The target is the CXXX repeat peptide modification system protein from Bacillota.

Target sequence, possibly a single domain: MDQKVVWELSEEDSNEIQDLFERKIALENLVKIVDLKDSDIYEKLLKDYGKTIREFEDWWKTKSSEYKWEGSNWWVDFTKNQVLTKV

Starting nanobody, numbered sequentially rather than by an antibody scheme: QVQLVESGGGLVQAGGSLRLSCAASGFTDDNRWMRWYRQAPGKEREWVAAIVISVGAIYYADSVKGRFTISRDNAKNTVYLQMNSLKPEDTAVYYCNVLDFPFGSGRYEYWGQGTQVTVSA

Modelled complex:
């Protein structure tokens, strides 16, 4: 797969998006196992999940706009703290 | 190759109903959000509804809650938007959208071509 680095993230910025990613995964896993008969907990999980995705998209929108990254679709290599896109 | 194809738009009188479809292809898993957006002439594109394919979670914008219903047919890789009690304000081009998460942490967004919905007074 052809790819290129478009940005070198600070450790702080990389930790922010990694935290959002880990939170997204945790909430997805909880939604899969929560008893649907406990509708208050399920509804709270869905609200938190939706908020987490909004924060995830806002992070990408803010960073891409602020630093003017090339492209429109990206991912993070956490081992190098790099943002990449397909070419 | 990811492709999104919308259908079901048209002209309808106020109070009427339409059902939009979005057929998706080119995805290898269910780790995505499928969404509907709309754009009226001279306005910014606005989010309408979303369904999370992996877990079935559903979300609506306040302006359509109670009138629109998003649903899916996973066997056909298709998402539907049932639009009831349509108002002239709902007139817009409706777009299918996918938010995908490559490598889990990434962000990819795909758009369909759009389908016109016109609601006459």
């Amino acid at each position: 797969m052809d790819q290129k680095v478009v940005w070198e993230l600070s450790e702080e910025d990389s930790n922010e998006i990694q935290d959002l990613f880990e939170r997204k995964i945790a909430l997805e896993n909880l939604v899969k196992i929560v008893d649907l008969k406990d509708s208050d907990i399920y509804e709270k999980l869905l609200k938190d999940y939706g908020k987490t995705i909004r924060e995830f998209e806002d992070w990408w929108k803010t960073k891409s706009s602020e630093y003017k990254w090339e492209g429109s679709n990206w991912w993070v290599d956490f081992t190098k703290n790099q943002v990449l896109t397909k070419v | 190759q990811v492709q999104l194809v919308e259908s079901g738009g048209g002209l309808v009188q106020a109070g009427g109903s339409l059902r939009l479809s979005c057929a998706a292809s080119g995805f290898t898993d269910d780790n995505r959000w499928m969404r509907w957006y709309r754009q009226a002439p001279g306005k910014e594109r606005e989010w309408v509804a979303a369904i999370v394919i992996s877990v079935g979670a559903i979300y609506y914008a306040d302006s359509v809650k109670g009138r629109f219903t998003i649903s899916r047919d996973n066997a056909k890789n298709t998402v539907y938007l049932q639009m009831n009690s349509l108002k002239p304000e709902d007139t817009a081009v409706y777009y299918c959208n996918v938010l995908d998460f490559p490598f889990g942490s990434g962000r990819y967004e795909y758009w369909g071509q759009g389908t016109q919905v016109t609601v006459s007074a």

All structures and outcomes here are computed, and none is measured in an experiment.

## Design 1: Tyr108Thr

Tyr108Thr, in the nanobody's CDR3, ranks higher than the starting design. The tyrosine lies against target Asn73, Trp74, Trp75 and Lys86, whereas threonine reaches only Asn73 but hydrogen-bonds to it. Nearby, binder Ser105 gains hydrogen bonds to target Trp60 and the Val76 backbone, although binder Glu109 loses its backbone bond to target Asn73 and binder Arg107 approaches the like-charged target Lys61. A small polar side chain may let the loop settle better. This becomes the working design.

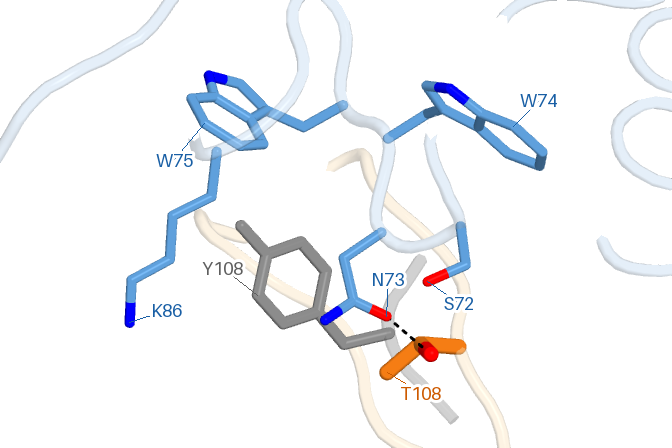
Tyr108Thr, with the old side chain in gray, the new one in orange, and target Ser72, Asn73, Trp74, Trp75 and Lys86 in blue. These views use one predicted model apiece and draw its polar contacts as dashes; some don't hold up in repeat predictions, and the text doesn't count them.

## Design 2: Ser105Lys

With Ser105Lys in CDR3, predicted affinity decreases sharply. Serine touches target Phe78 and hydrogen-bonds to Trp60 and Val76, while lysine finds no lasting partner and the nanobody docks differently. A long, charged side chain probably fits poorly beside this aromatic patch. Ser105 stays.

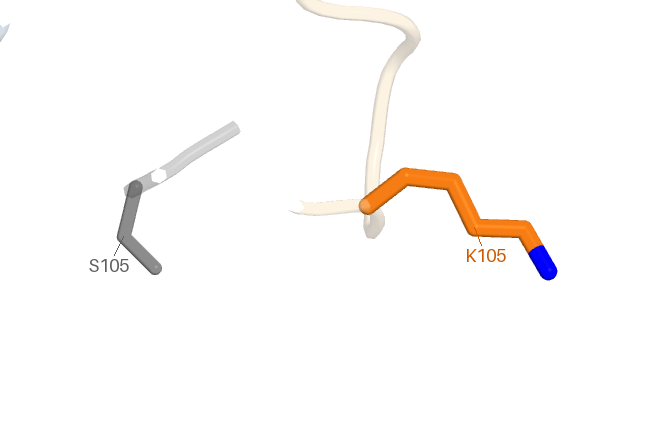
Ser105Lys, with the old binder superposed on the new pose and no target residue near enough to draw.

## Design 3: Ala57Leu/Ser105Glu

The calculation strongly disfavors Ala57Leu/Ser105Glu. In the working design, CDR2's Ala57 meets target Leu46, and binder Ser105 sits by target Trp60, Val76 and Phe78. The variant cannot be placed reliably, so its contacts are unknown. Charge at position 105 is again a plausible problem, but the bulkier leucine could also contribute. Neither is kept.

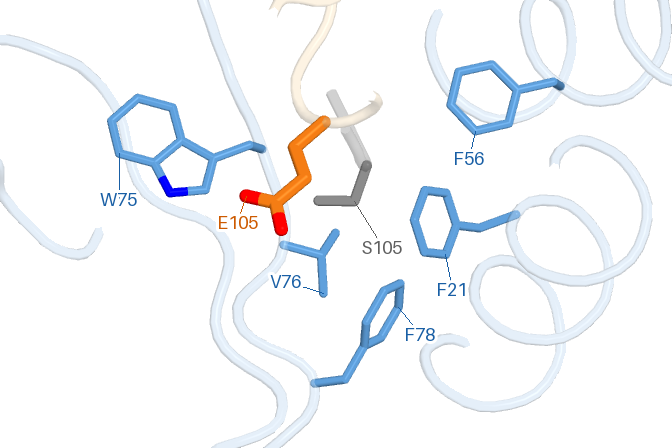
Ser105Glu, with the variant overlaid on the earlier pose beside target Phe21, Phe56, Trp75, Val76 and Phe78.

## Design 4: Phe103Lys/Arg107Tyr

The CDR3 pair Phe103Lys/Arg107Tyr outperforms the working design in silico. Lys103 keeps the phenylalanine's contact with target Trp75 but not with Met1. Arg107 forms a salt bridge with target Glu57, at the price of lying near the positive Lys61. Tyrosine gives up that bridge and a contact with target Phe56, still rests against Glu57, Trp60 and Lys61, and adds packing and a backbone-to-backbone hydrogen bond with Trp74.

Elsewhere, binder Glu109 gains a salt bridge to target Lys61, and binder Pro102 meets target Asn73. Binder Thr108 moves its hydrogen bond from target Asn73 to the Ser72 backbone, while binder Ser105 loses its hydrogen bonds. Relief of charge repulsion may explain the gain, though neither mutation is tested alone. Both join Tyr108Thr in the working design.

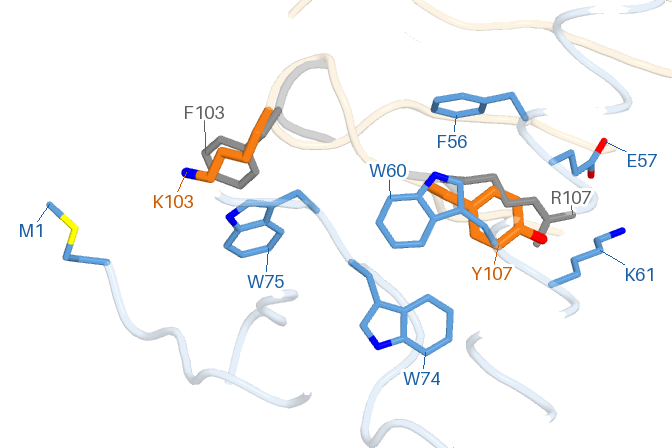
Phe103Lys/Arg107Tyr among target Met1, Phe56, Glu57, Trp60, Lys61, Trp74 and Trp75.

## Design 5: Tyr59Asn

Tyr59Asn, in CDR2, ranks far lower than the working design. Tyrosine covers target Leu46 and Gly50 and hydrogen-bonds to the backbone of both, whereas asparagine makes no persistent contact. Glycine leaves a hollow on a helix surface that a ring can occupy, and asparagine is probably too short to reach it. The tyrosine is retained.

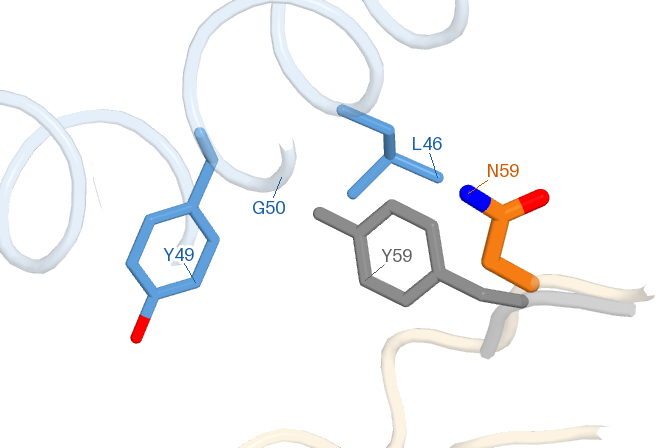
Tyr59Asn beside target Leu46, Tyr49 and Gly50.

## Design 6: Ile58Thr/Tyr59Trp

Predicted affinity is essentially unchanged by Ile58Thr/Tyr59Trp. Binder position 58 has no stable contact with either side chain. Trp59 still covers target Leu46 and Gly50 and adds Tyr49, keeping only the hydrogen bond to Leu46. Binder Asn31 and Gly104 also pick up contacts, with no net benefit. Another aromatic ring appears acceptable at position 59, but the working design stays as it is.

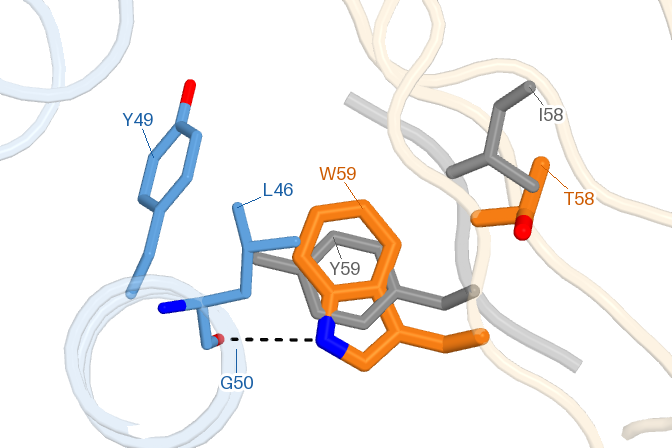
Ile58Thr/Tyr59Trp with target Leu46, Tyr49 and Gly50.

## Design 7: Tyr59Phe

The predicted effect of Tyr59Phe is about neutral. Removing the hydroxyl eliminates the hydrogen bonds to target Leu46 and Gly50, yet the ring remains against both residues. Set beside the asparagine result, this suggests that ring packing matters more here than hydrogen bonding. The mutation is not adopted.

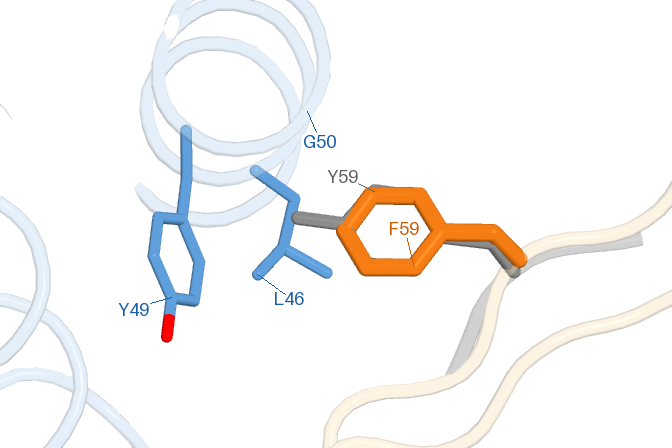
Tyr59Phe next to target Leu46, Tyr49 and Gly50.

## Design 8: Tyr107Ser

Tyr107Ser underperforms by a wide margin in silico and is dropped. Tyrosine's contacts with target Glu57, Trp60, Lys61 and Trp74 disappear, and in a shifted pose the serine only grazes target Ile33. Binder Trp33, Phe101 and Pro102 lose contacts too, so a large side chain at position 107 seems to help locate the whole nanobody.

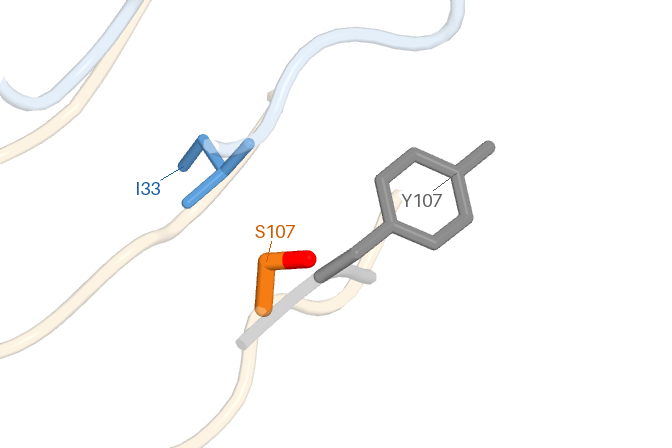
Tyr107Ser near target Ile33, with the old binder superposed on the new pose.

## Design 9: Tyr107Gln

Tyr107Gln is heavily disfavored by the calculation. The nanobody takes a different pose, with glutamine against target Ile33 instead of the site around Trp60 and Trp74. Although longer than serine, glutamine apparently lacks the packing surface that tyrosine or the original arginine offers there. Tyr107 remains.

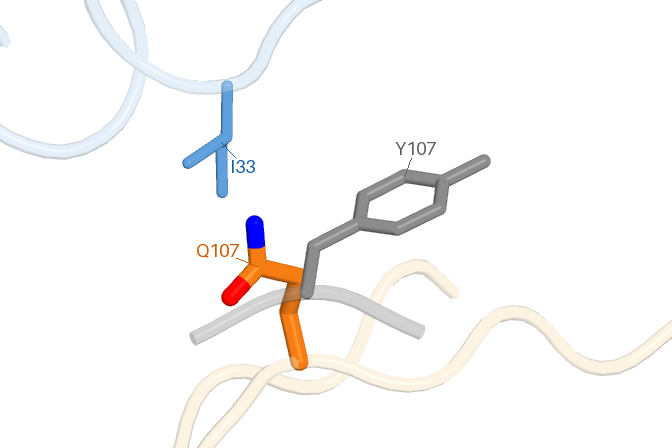
Tyr107Gln and target Ile33, with the old binder overlaid on the new pose.

## Design 10: Phe101Tyr/Tyr107Phe

Phe101Tyr/Tyr107Phe, which in effect moves a hydroxyl between CDR3 rings, ranks lower. Binder Tyr101 keeps target Lys24 and Phe56 but loses Ile53, while binder Phe107 preserves the tyrosine's contacts. Binder Arg35 also comes near the like-charged target Lys61. A polar tip may suit the largely hydrophobic site of residue 101 poorly, but the cost cannot be assigned to either mutation alone. The pair is set aside.

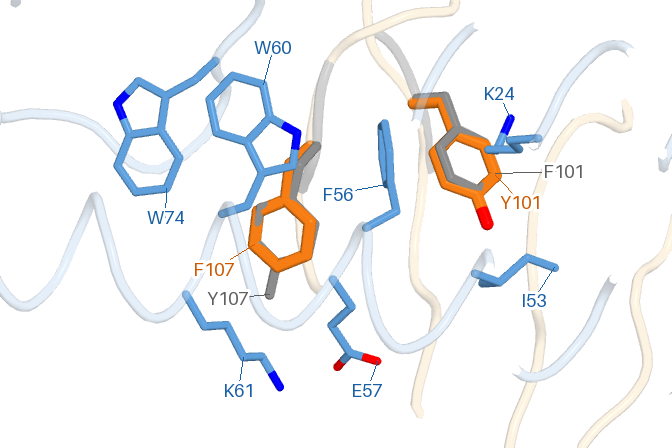
Phe101Tyr/Tyr107Phe with target Lys24, Ile53, Phe56, Glu57, Trp60, Lys61 and Trp74.

## Design 11: Thr108Ile

Predicted affinity decreases with Thr108Ile. Isoleucine touches target Ser72 and Asn73 but cannot replace threonine's hydrogen bond to the Ser72 backbone. New hydrogen bonds from binder Gly104 and Ser105 do not make up the difference. Since threonine outranks both tyrosine and isoleucine, this target loop seems to prefer a small hydrogen-bonding partner, and Thr108 stays.

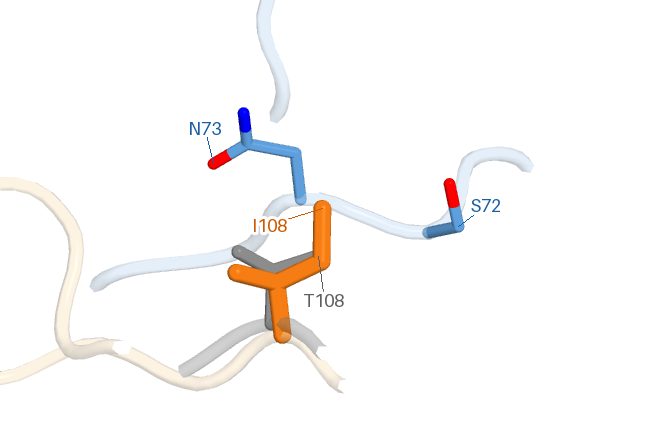
Thr108Ile beside target Ser72 and Asn73.

## Design 12: Trp33Tyr/Ser105Pro

For Trp33Tyr/Ser105Pro, the predicted effect is strongly negative. In CDR1, Trp33 hydrogen-bonds to target Tyr49 and lies against both Tyr49 and Ile53, whereas tyrosine retains only Ile53. Binder Pro105 keeps serine's contacts with target Phe21 and Phe78 and adds a backbone hydrogen bond to Val76, but binder Phe101, Pro102 and Thr108 each lose an interaction. The missing indole, a stiffened CDR3 or both could be responsible. Neither mutation is carried forward.

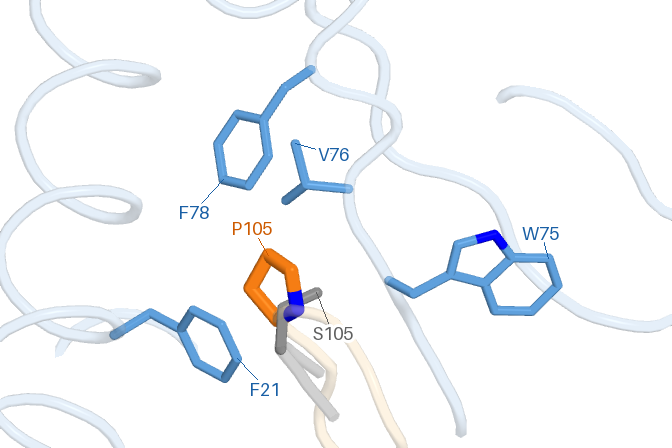
Ser105Pro among target Phe21, Trp75, Val76 and Phe78.

## Design 13: Trp33Val/Ser105Ile

Trp33Val/Ser105Ile underperforms the working design in silico and is discarded. Valine loses target Tyr49 and only brushes Ile53, while isoleucine keeps target Phe21 but loses Phe78. Binder Ser54 and Ala57 gain contacts as Phe101 and Pro102 shed some. Thinner packing along the target helix may be the cause, though the two mutations cannot be separated.

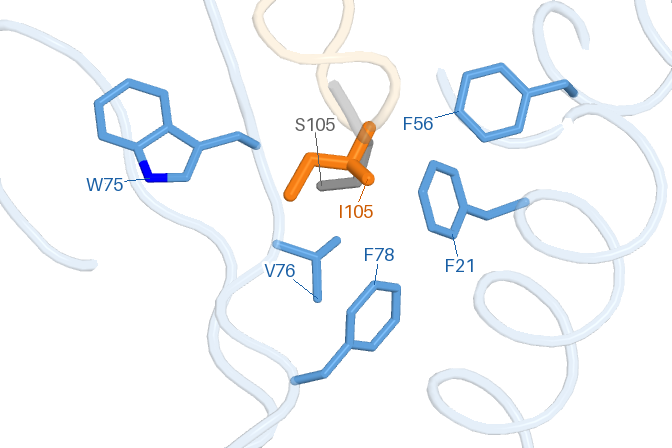
Ser105Ile with target Phe21, Phe56, Trp75, Val76 and Phe78.

## Design 14: Val52Leu/Ser105Met

Val52Leu/Ser105Met brings a large decrease in predicted affinity. CDR2 residue 52 still meets target Tyr49, and binder residue 105 still meets target Phe21 and Phe78, so the contacts do not explain the result. Both side chains grow, which makes crowding conceivable but unproven. The working design is unchanged.

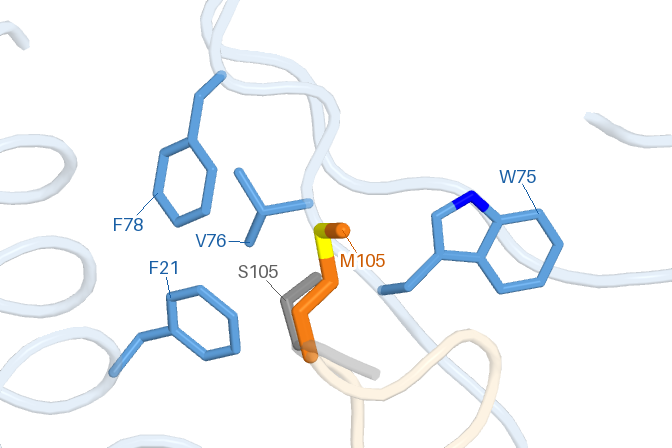
Ser105Met beside target Phe21, Trp75, Val76 and Phe78.

## Design 15: Tyr59Thr

The calculation disfavors Tyr59Thr. Threonine makes only a glancing contact with target Leu46, losing Gly50 and the hydrogen bonds to the helix backbone. Binder Gly104 and Ser105 gain hydrogen bonds, which do not compensate. As with asparagine, the likely deficit is the missing ring, and Tyr59 is kept.

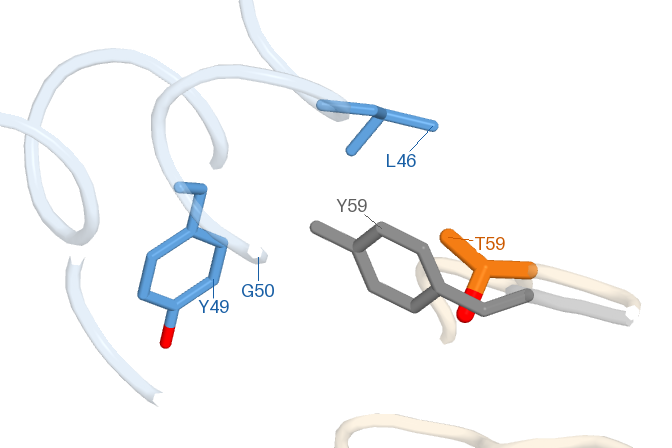
Tyr59Thr near target Leu46, Tyr49 and Gly50.

## Design 16: Trp33Gln

Trp33Gln ranks lower and is not adopted. Glutamine preserves the hydrogen bond to target Tyr49 and the contact with Ile53, but loses tryptophan's packing against Tyr49. Binder Tyr59 now touches that residue and gives up its hydrogen bonds to the target backbone. The indole's broad surface thus appears to supply something a hydrogen bond alone cannot.

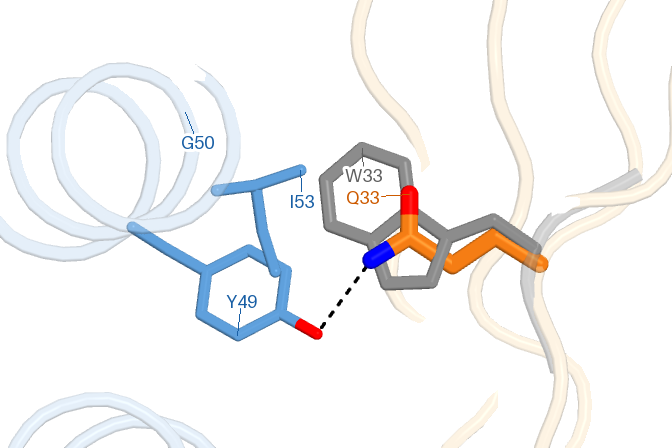
Trp33Gln with target Tyr49, Gly50 and Ile53.

## The resulting nanobody

The best overall is Design 4, which carries Phe103Lys/Arg107Tyr/Tyr108Thr. It ranks far higher than the starting nanobody, and its interface is predicted with confidence.

Final sequence: QVQLVESGGGLVQAGGSLRLSCAASGFTDDNRWMRWYRQAPGKEREWVAAIVISVGAIYYADSVKGRFTISRDNAKNTVYLQMNSLKPEDTAVYYCNVLDFPKGSGYTEYWGQGTQVTVSA

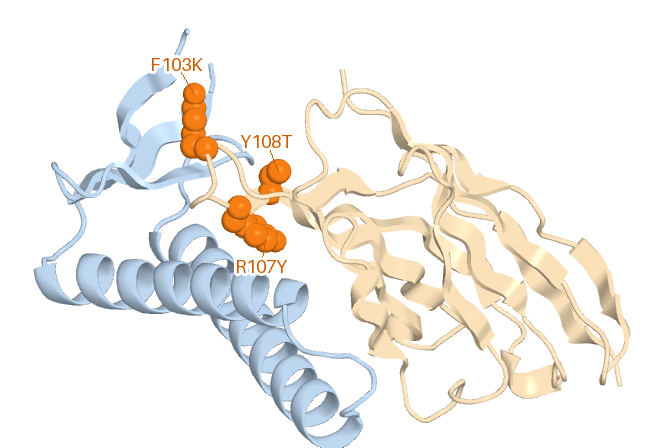
The final complex, with the target in pale blue, the binder in pale orange and the side chains that differ from the start as orange spheres.

## What this target wants

Along the target helix bearing Leu46, Tyr49, Gly50 and Ile53, the predictions favor aromatic surfaces: tryptophan at binder position 33 and a ring at 59, where tyrosine, phenylalanine and probably tryptophan serve about equally. Binder Val52, Val55 and Phe101 add hydrophobic packing, and binder Arg35 and Glu109 pair with target Glu57 and Lys61, respectively.

In CDR3, the favored combination is Lys103 with Tyr107, whose large, uncharged ring lies against target Glu57, Trp60, Lys61 and Trp74. Small hydroxyl-bearing residues do best nearby: serine at binder position 105, and threonine at 108 to hydrogen-bond with the target loop.

The predictions argue against smaller side chains at binder position 33, short polar ones at 59, serine or glutamine at 107, and larger, more hydrophobic ones at 108. Every design that replaces binder Ser105 also ranks lower, although only lysine is tested alone, so the calculations favor leaving that serine in place.